Q: The target is a HEPN domain-containing protein from Psychrobacter: MSVSNSDLEGAAARLFPQPEMIIDEATQRACVNRKYYITYHCLLSIIEEHFPSYDMSNEGMFGNTGSHNRVYLVFDDIYKNTKCKNAQRLSIKFTNFLSKRHKADYALNEDFSEFDYKQALKFAIDIPELADNIAEVQKQKAI

The starting design is an 81-residue minibinder: SREEQFALGRRLYRKRLARAESEEEAEDIRDIYSFLSEAARRGNENALTALTTLYGNPEEDVADILASALYDAVDASYLFQ

Folding the sequences together gives this model.
């Protein structure tokens, strides 16, 4: 392993030490990109460690539906099987964040509004918190 | 028309939000509406339909509707890079 999730978090903190103070739209879009991928890799790590029955490859249960979409599908499936509301909340927020990142990266002829940016920053905080709670519950079941 | 569907979706959303029994439920409703309305604005017809279907139906199967709308809204290779 060349870099860890912690290394990615540290790099983003050095590049964007006060994300709420950023007013330049292009800088905001870059910040959203980095925070999204940190979140995405955090979720992959949680799936690998606590929900290893989910095969995230193209040959797994969700097939060739895209690596980001398979993260959504895992937490949606966890909700459907266990009725864990935090899994449902995570899946909704993650899909939103993925959409915000896509807009930030590719929709250069559309306005990336103050609301878009603030919502993305909130997702970057909320999703890892939900994921940690889900992982903690799963750890207790695995005794 | 699209404009009429947007207006209906907004009305149903406000009605559903007003009946939320907790702040957690209200936040979920706001997050879902935020995603669906943005996707619909960007041309996703399934998201537009979902705005009128989801908020007219009290069932809690939102994740399925959201997943379908996401697949239809954006080229999967673009969205998942």
């Amino acid at each position: 392993m060349s870099v860890s999730n912690s290394d990615l978090e540290g790099a983003a903190a050095r590049l964007f030490p006060q994300p709420e103070m950023i007013i330049d739209e292009a800088t905001q879009r870059a910040c959203v990109n980095r925070k999204y991928y940190i979140t995405y890799h955090c979720l992959l790590s949680i799936i690998e460690e606590h929900f290893p029955s989910y095969d995230m490859s193209n040959e797994g249960m969700f097939g060739n539906t895209g690596s980001h979409n398979r993260v959504y599908l895992v937490f949606d499936d966890i909700y459907k099987n266990t009725k864990c509301k935090n899994a449902q909340r995570l899946s909704i927020k993650f899909t939103n964040f993925l959409s915000k990142r896509h807009k930030a990266d590719y929709a250069l002829n559309e306005d990336f509004s103050e609301f878009d940016y603030k919502q993305a920053l909130k997702f970057a905080i909320d999703i890892p918190e939900l994921a940690d709670n889900i992982a903690e519950v799963q750890k207790q079941k695995a005794i | 028309s699209r404009e009429e569907q947007f207006a209906l979706g907004r009305r149903l959303y406000r009605k559903r939000l007003a009946r939320a029994e907790s702040e957690e439920e209200a936040e979920d409703i706001r997050d879902i509406y935020s995603f669906l309305s943005e996707a619909a604005r960007r041309g996703n017809e399934n998201a537009l339909t979902a705005l009128t279907t989801l908020y007219g139906n009290p069932e809690e199967d939102v994740a399925d509707i959201l997943a379908s709308a996401l697949y239809d809204a954006v080229d999967a290779s673009y969205l998942f890079q």

Where does it sit?

A: Its second and fourth helices lie against a mostly helical face of the target. All structures and outcomes here are computed predictions, plausible but unverified by measurement.

Q: Each design builds on the best so far, the reference. Do Glu27Leu and Val74Ala sacrifice binding strength?

A: Yes, predicted strength falls sharply, and the binder cannot be placed reliably. Glu27, in helix 2, forms salt bridges with target Lys93 and Lys122, which leucine cannot make. Val74 has no steady contact, so the lost charge is the likelier cause.

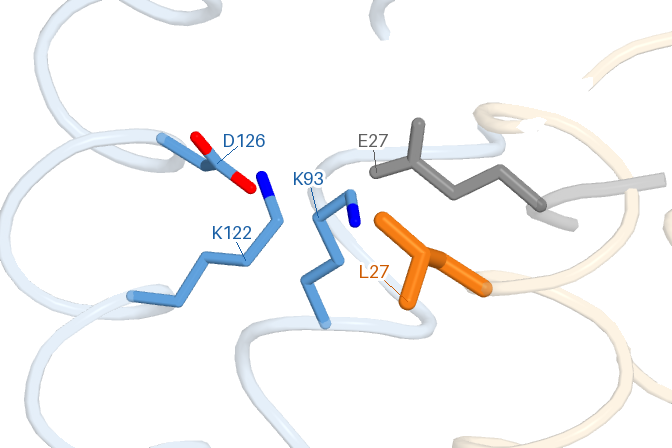
Glu27Leu, old side chain gray and new orange, with target Lys93, Lys122 and Asp126 in blue. In every panel, a dashed line is a polar contact in that particular model; the text follows the consensus of the predictions, so the two can differ.

Q: Rank Glu60Asp with Tyr78Leu against the reference: which binds more strongly?

A: Neither; the predictions look equivalent, so the reference stays. Loop position 60 makes no lasting contact either way. In helix 4, Tyr78 has none either, and leucine only grazes target His102.

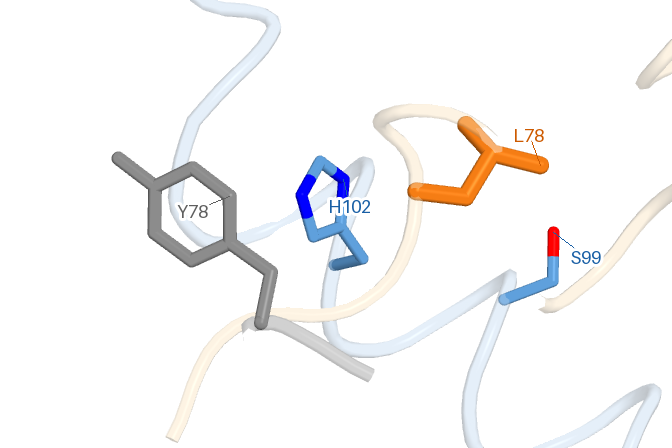
Tyr78Leu near target Ser99 and His102, with the old binder laid onto the new pose.

Q: How would you classify Glu27Gln with Asp28Asn: enhancing, neutral or detrimental?

A: Strongly detrimental to predicted affinity, with no dependable binding arrangement. These binder acids pair with target Lys93, Lys122 and Arg89. Amides keep roughly their shape, suggesting that charge matters at one or both positions.

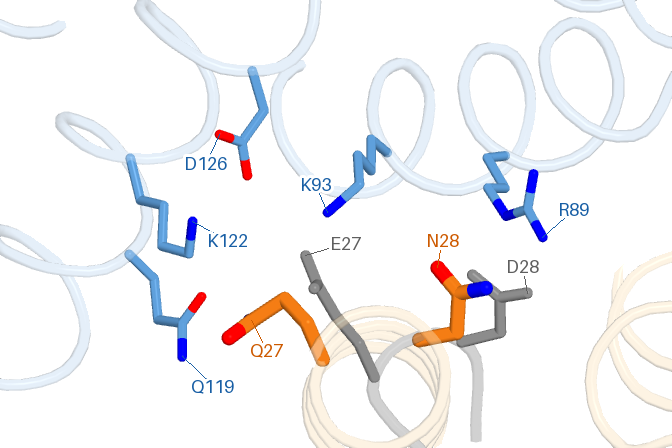
Glu27Gln and Asp28Asn with target Arg89, Lys93 and Lys122.

Q: Would Phe35His with Arg42Gln make a stronger or weaker binder?

A: Much weaker in the prediction, and its placement is uncertain. Phe35, in helix 2, rests against target Thr95, Asn96 and Ser99, while Arg42 only skims the surface. Smaller, more polar histidine may fill that patch poorly.

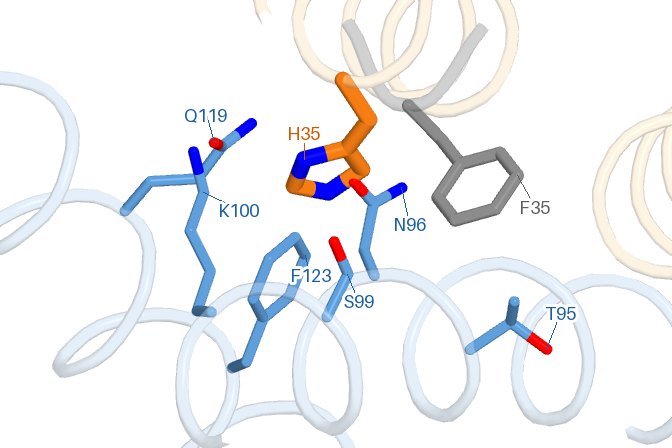
Phe35His laid onto the earlier pose, near target Thr95, Asn96 and Ser99.

Q: Do Ile32Val and Leu66Ile cost binding strength?

A: No, predicted strength improves, and this becomes the reference. From helices 2 and 4, both positions press against target Ile92 before and after. The reshaped hydrophobic pair may fit it better, though neither mutation can be credited alone.

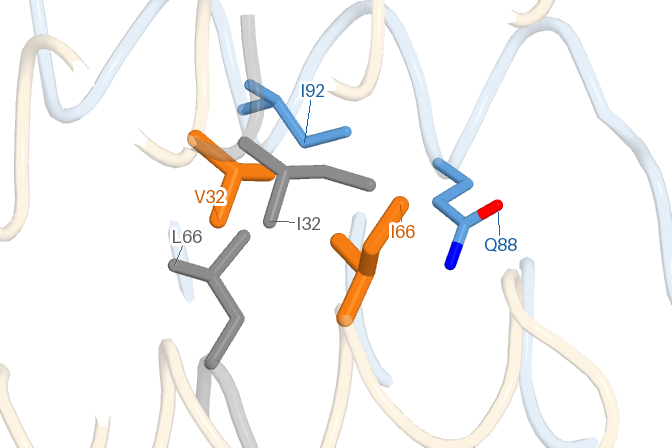
Leu66Ile and Ile32Val near target Gln88 and Ile92, with the old binder laid onto the new pose.

Q: Which binds more strongly, Asp28Glu with Ser34Ala or the reference?

A: The reference, by a wide predicted margin; the variant finds no convincing position. Asp28 pairs with target Arg89, and Ser34 hydrogen-bonds to target Gln119. Glutamate keeps the charge, so its extra length or the missing serine hydroxyl may be responsible.

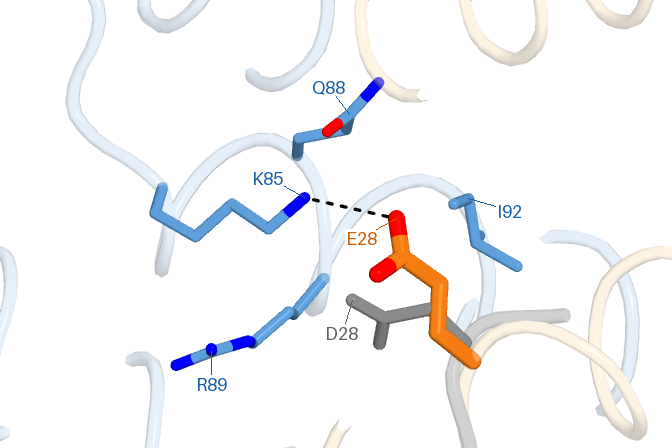
Asp28Glu with target Lys85, Gln88, Arg89 and Ile92.

Q: Is Ala63Ser with Tyr71Lys enhancing, neutral or detrimental?

A: Enhancing, as modelled, and both helix 4 mutations are kept. Ser63 retains a backbone hydrogen bond with target Gln88 and adds a hydrogen bond to target Lys85. Lys71 keeps the backbone bond with target Tyr72 but gives up packing against target Leu73. The added hydroxyl plausibly helps.

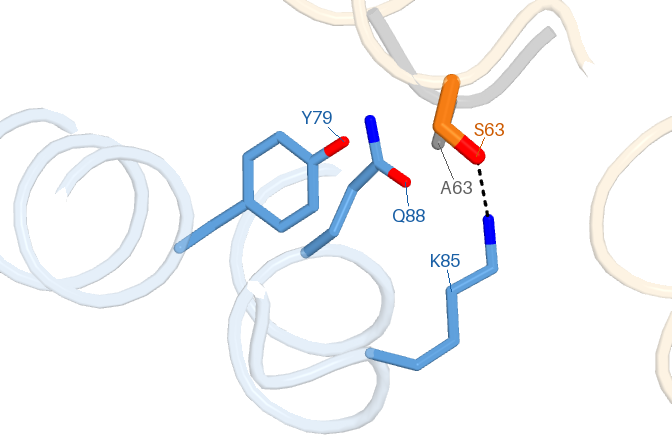
Ala63Ser with target Tyr79, Lys85 and Gln88.

Q: With Phe35His and Arg41Ile, would you call the binder stronger or weaker?

A: Far weaker, by prediction, with no trustworthy placement. Histidine again replaces the phenyl ring lying against target Thr95, Asn96 and Ser99. Isoleucine removes a positive charge near target Lys103, but cannot keep Arg41's salt bridge to target Glu110. Either mutation could hurt.

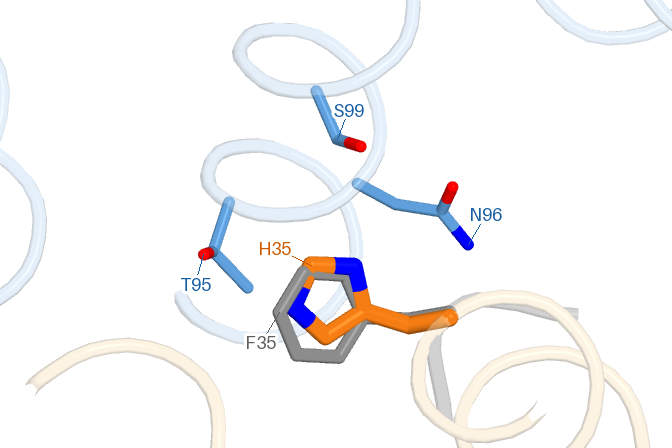
Phe35His with target Thr95, Asn96 and Ser99.

Q: Do Asp28Ser and Leu70Pro sacrifice strength?

A: Yes, the computed loss is large, and no reliable complex emerges. Serine cannot form Asp28's salt bridge to target Arg89. Proline replaces a leucine nestled against target Tyr72 and Ile92, and may also distort helix 4.

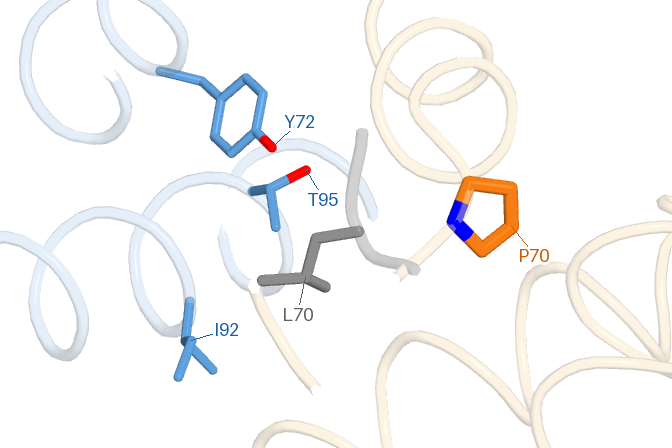
Leu70Pro laid onto the earlier pose, near target Tyr72, Ile92 and Thr95.

Q: How does Leu8Ala with Asn44Ser rank against the reference?

A: The variant is predicted to be stronger and becomes the reference. Neither position, in helix 1 and a loop respectively, steadily touches the target, so direct contacts don't explain it.

Elsewhere, binder Asp31 gains packing against target Ile92, while binder Ser34 and Ser63 gain hydrogen bonds to target Asn96 and Tyr79, respectively. Binder Phe35 loses some packing, and binder Glu38 loses its salt bridge to target Lys103.

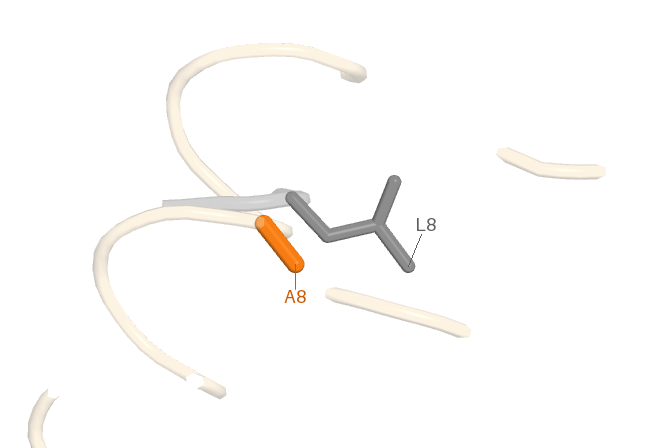
Leu8Ala, with no target residue close enough to draw.

Q: How would you classify Asp28Asn with Leu70Trp?

A: Highly detrimental to modelled affinity. Asn28 trades the salt bridge with target Arg89 for contact with target Ile92. Leu70 fits against target Asp76, Ser91 and Ile92, whereas tryptophan, perhaps too bulky, only brushes target Tyr72 and Thr95.

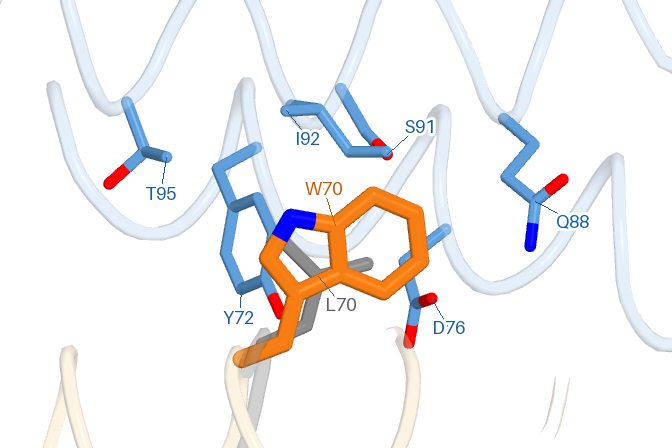
Leu70Trp with target Tyr72, Asp76, Ser91, Ile92 and Thr95.

Q: Would Ser34Gln with Ala73Asp bind more strongly or more weakly?

A: Much more weakly, the prediction says, and the binder shifts. Gln34 leans on target Asn96 without serine's hydrogen bonds to it and target Gln119. In helix 4, Asp73 loses alanine's packing and backbone bond with target Tyr72. Both spots may favor small residues.

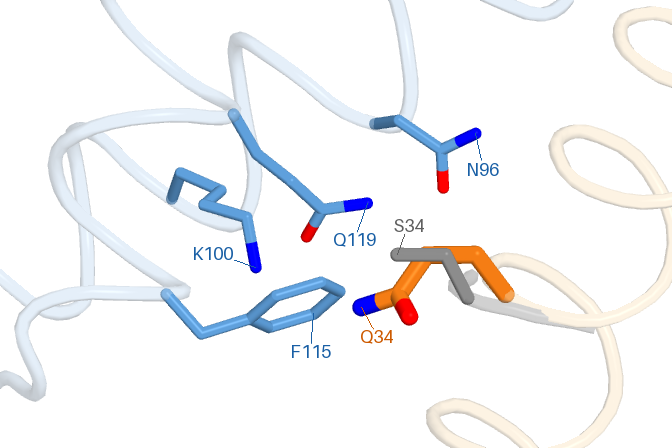
Ser34Gln with target Asn96 and Gln119.

Q: Do Ile66Tyr and Phe80His give up binding strength?

A: Yes, a large drop is predicted, and the binder moves. Tyr66 keeps contact with target Ile92 but not Gln88. Phe80, in the binder's tail, lies against target Ser99 and His102; histidine merely grazes target Thr65. Poorer packing at either site could explain it.

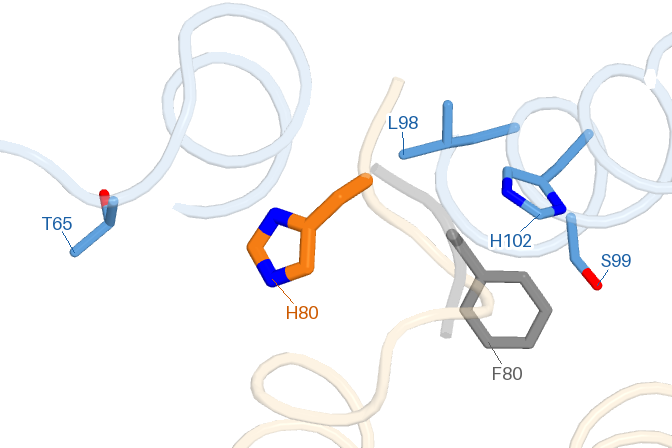
Phe80His with target Thr65, Ser99 and His102.

Q: Rank Ser34Asn with Ser63Ala against the reference.

A: The reference is expected to bind more strongly. Asn34 touches target Phe115 instead of hydrogen-bonding to Asn96 and Gln119. Ala63 loses the side-chain bonds to target Tyr79 and Gln88, keeping only the backbone bond. One or both hydroxyls seem useful.

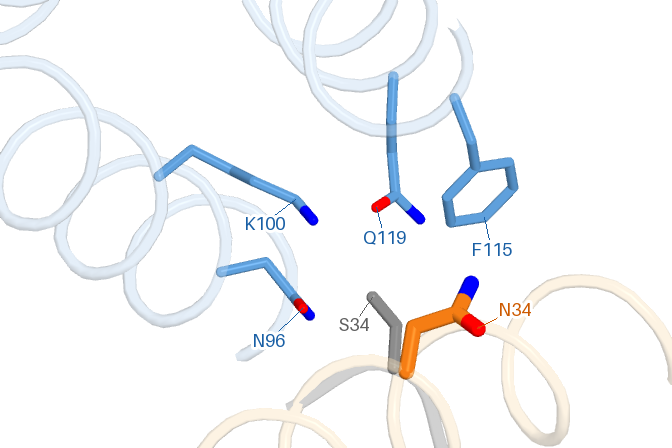
Ser34Asn with target Asn96, Phe115 and Gln119.

Q: Are Phe35Tyr and Phe80Tyr together enhancing, neutral or detrimental?

A: Very detrimental, as computed. Tyr35 adds packing against target Asn96 and Ser99, but binder Ser34 loses its bond to Asn96. Tyr80 leaves target Ser99 and scarcely reaches His102. The added hydroxyls may be hard to accommodate at either position.

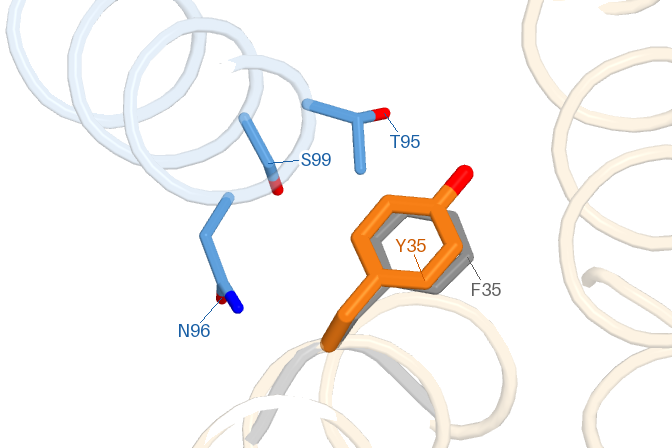
Phe35Tyr with target Thr95, Asn96 and Ser99.

Q: If Asp28Asn accompanies Phe35Tyr, is the binder stronger or weaker?

A: Far weaker in the prediction, with a shifted position. Tyr35 again packs more broadly, and binder Glu38 and Arg42 gain salt bridges to target Lys103 and Glu110. These apparently cannot offset the losses, which include position 28's pairing with target Arg89.

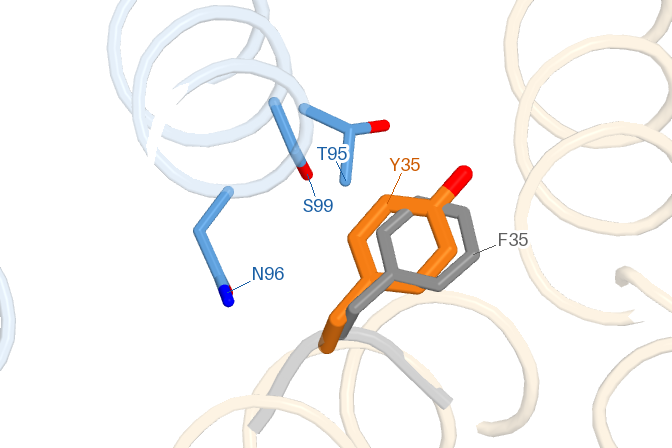
Phe35Tyr beside target Thr95, Asn96 and Ser99.

Q: Do Ser34Ala and Arg42Asn sacrifice strength?

A: Yes, modelled strength drops steeply, and the binder repositions. Alanine cannot make Ser34's hydrogen bonds to target Asn96 and Gln119. The shorter Asn42 loses arginine's bond to target His102 and just brushes Glu110. These polar links may hold helix 2 in place.

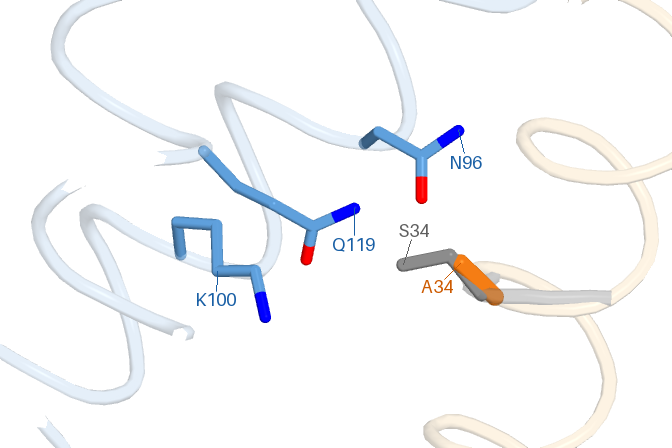
Ser34Ala with target Asn96, Lys100 and Gln119.

Q: Which binds more strongly, the reference or Ile66Leu with Val74Tyr?

A: The reference, according to the prediction. Leu66 still meets target Ile92 but loses Gln88. Val74 lightly touches target Tyr72 and Leu73, while tyrosine settles against target Thr65. Isoleucine's branching may suit position 66 better, though the tyrosine could also be responsible.

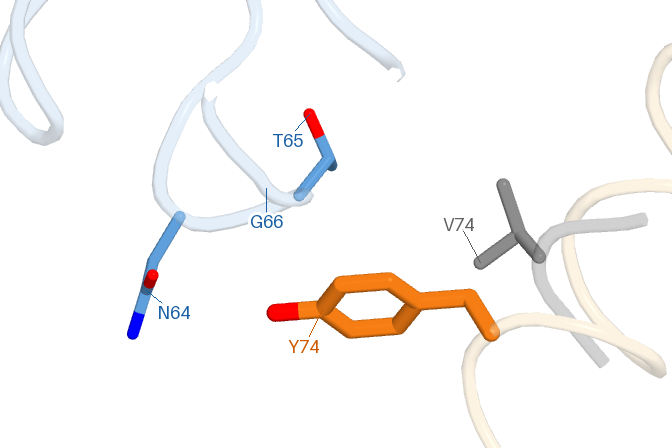
Val74Tyr near target Asn64, Thr65 and Gly66, with the old binder laid onto the new pose.

Q: Which design is best overall?

A: The one carrying Leu8Ala, Ile32Val, Asn44Ser, Ala63Ser, Leu66Ile and Tyr71Lys. It is predicted to bind far better than the start, with a confidently modelled interface.

Its sequence is: SREEQFAAGRRLYRKRLARAESEEEAEDIRDVYSFLSEAARRGSENALTALTTLYGNPEEDVSDIIASALKDAVDASYLFQ

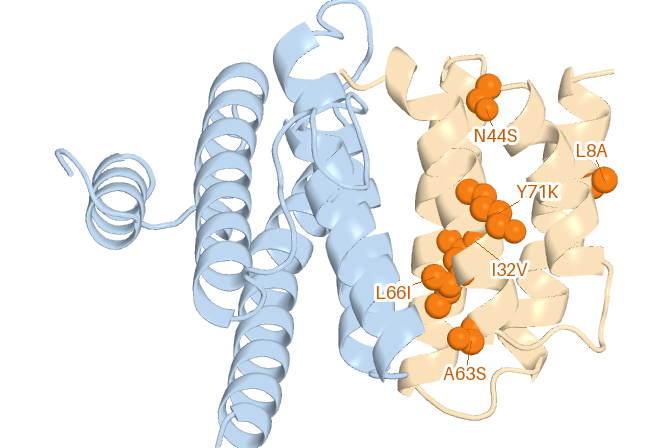
The final complex, target pale blue and binder pale orange, with side chains that differ from the start as orange spheres.

Q: What does this target want from a binder?

A: The predictions favor acids at binder positions 27, 28 and 31, facing target Arg89, Lys93 and Lys122, with aspartate preferred at 28. Around target Ile92 they favor the binder's aliphatic Val32, Ile66 and Leu70. Binder Ser34 and Ser63 supply short-reach hydrogen bonds, and small Ala73 fits against target Tyr72. Phenylalanine suits binder positions 35, against target Thr95, and 80, against target Ser99 and His102.

They disfavor neutralizing binder Glu27 or Asp28, replacing Ser34, swapping either phenylalanine for histidine or tyrosine, and putting bulky aromatics or proline in the aliphatic cluster. Because the mutations come in pairs, each single-position preference remains an inference.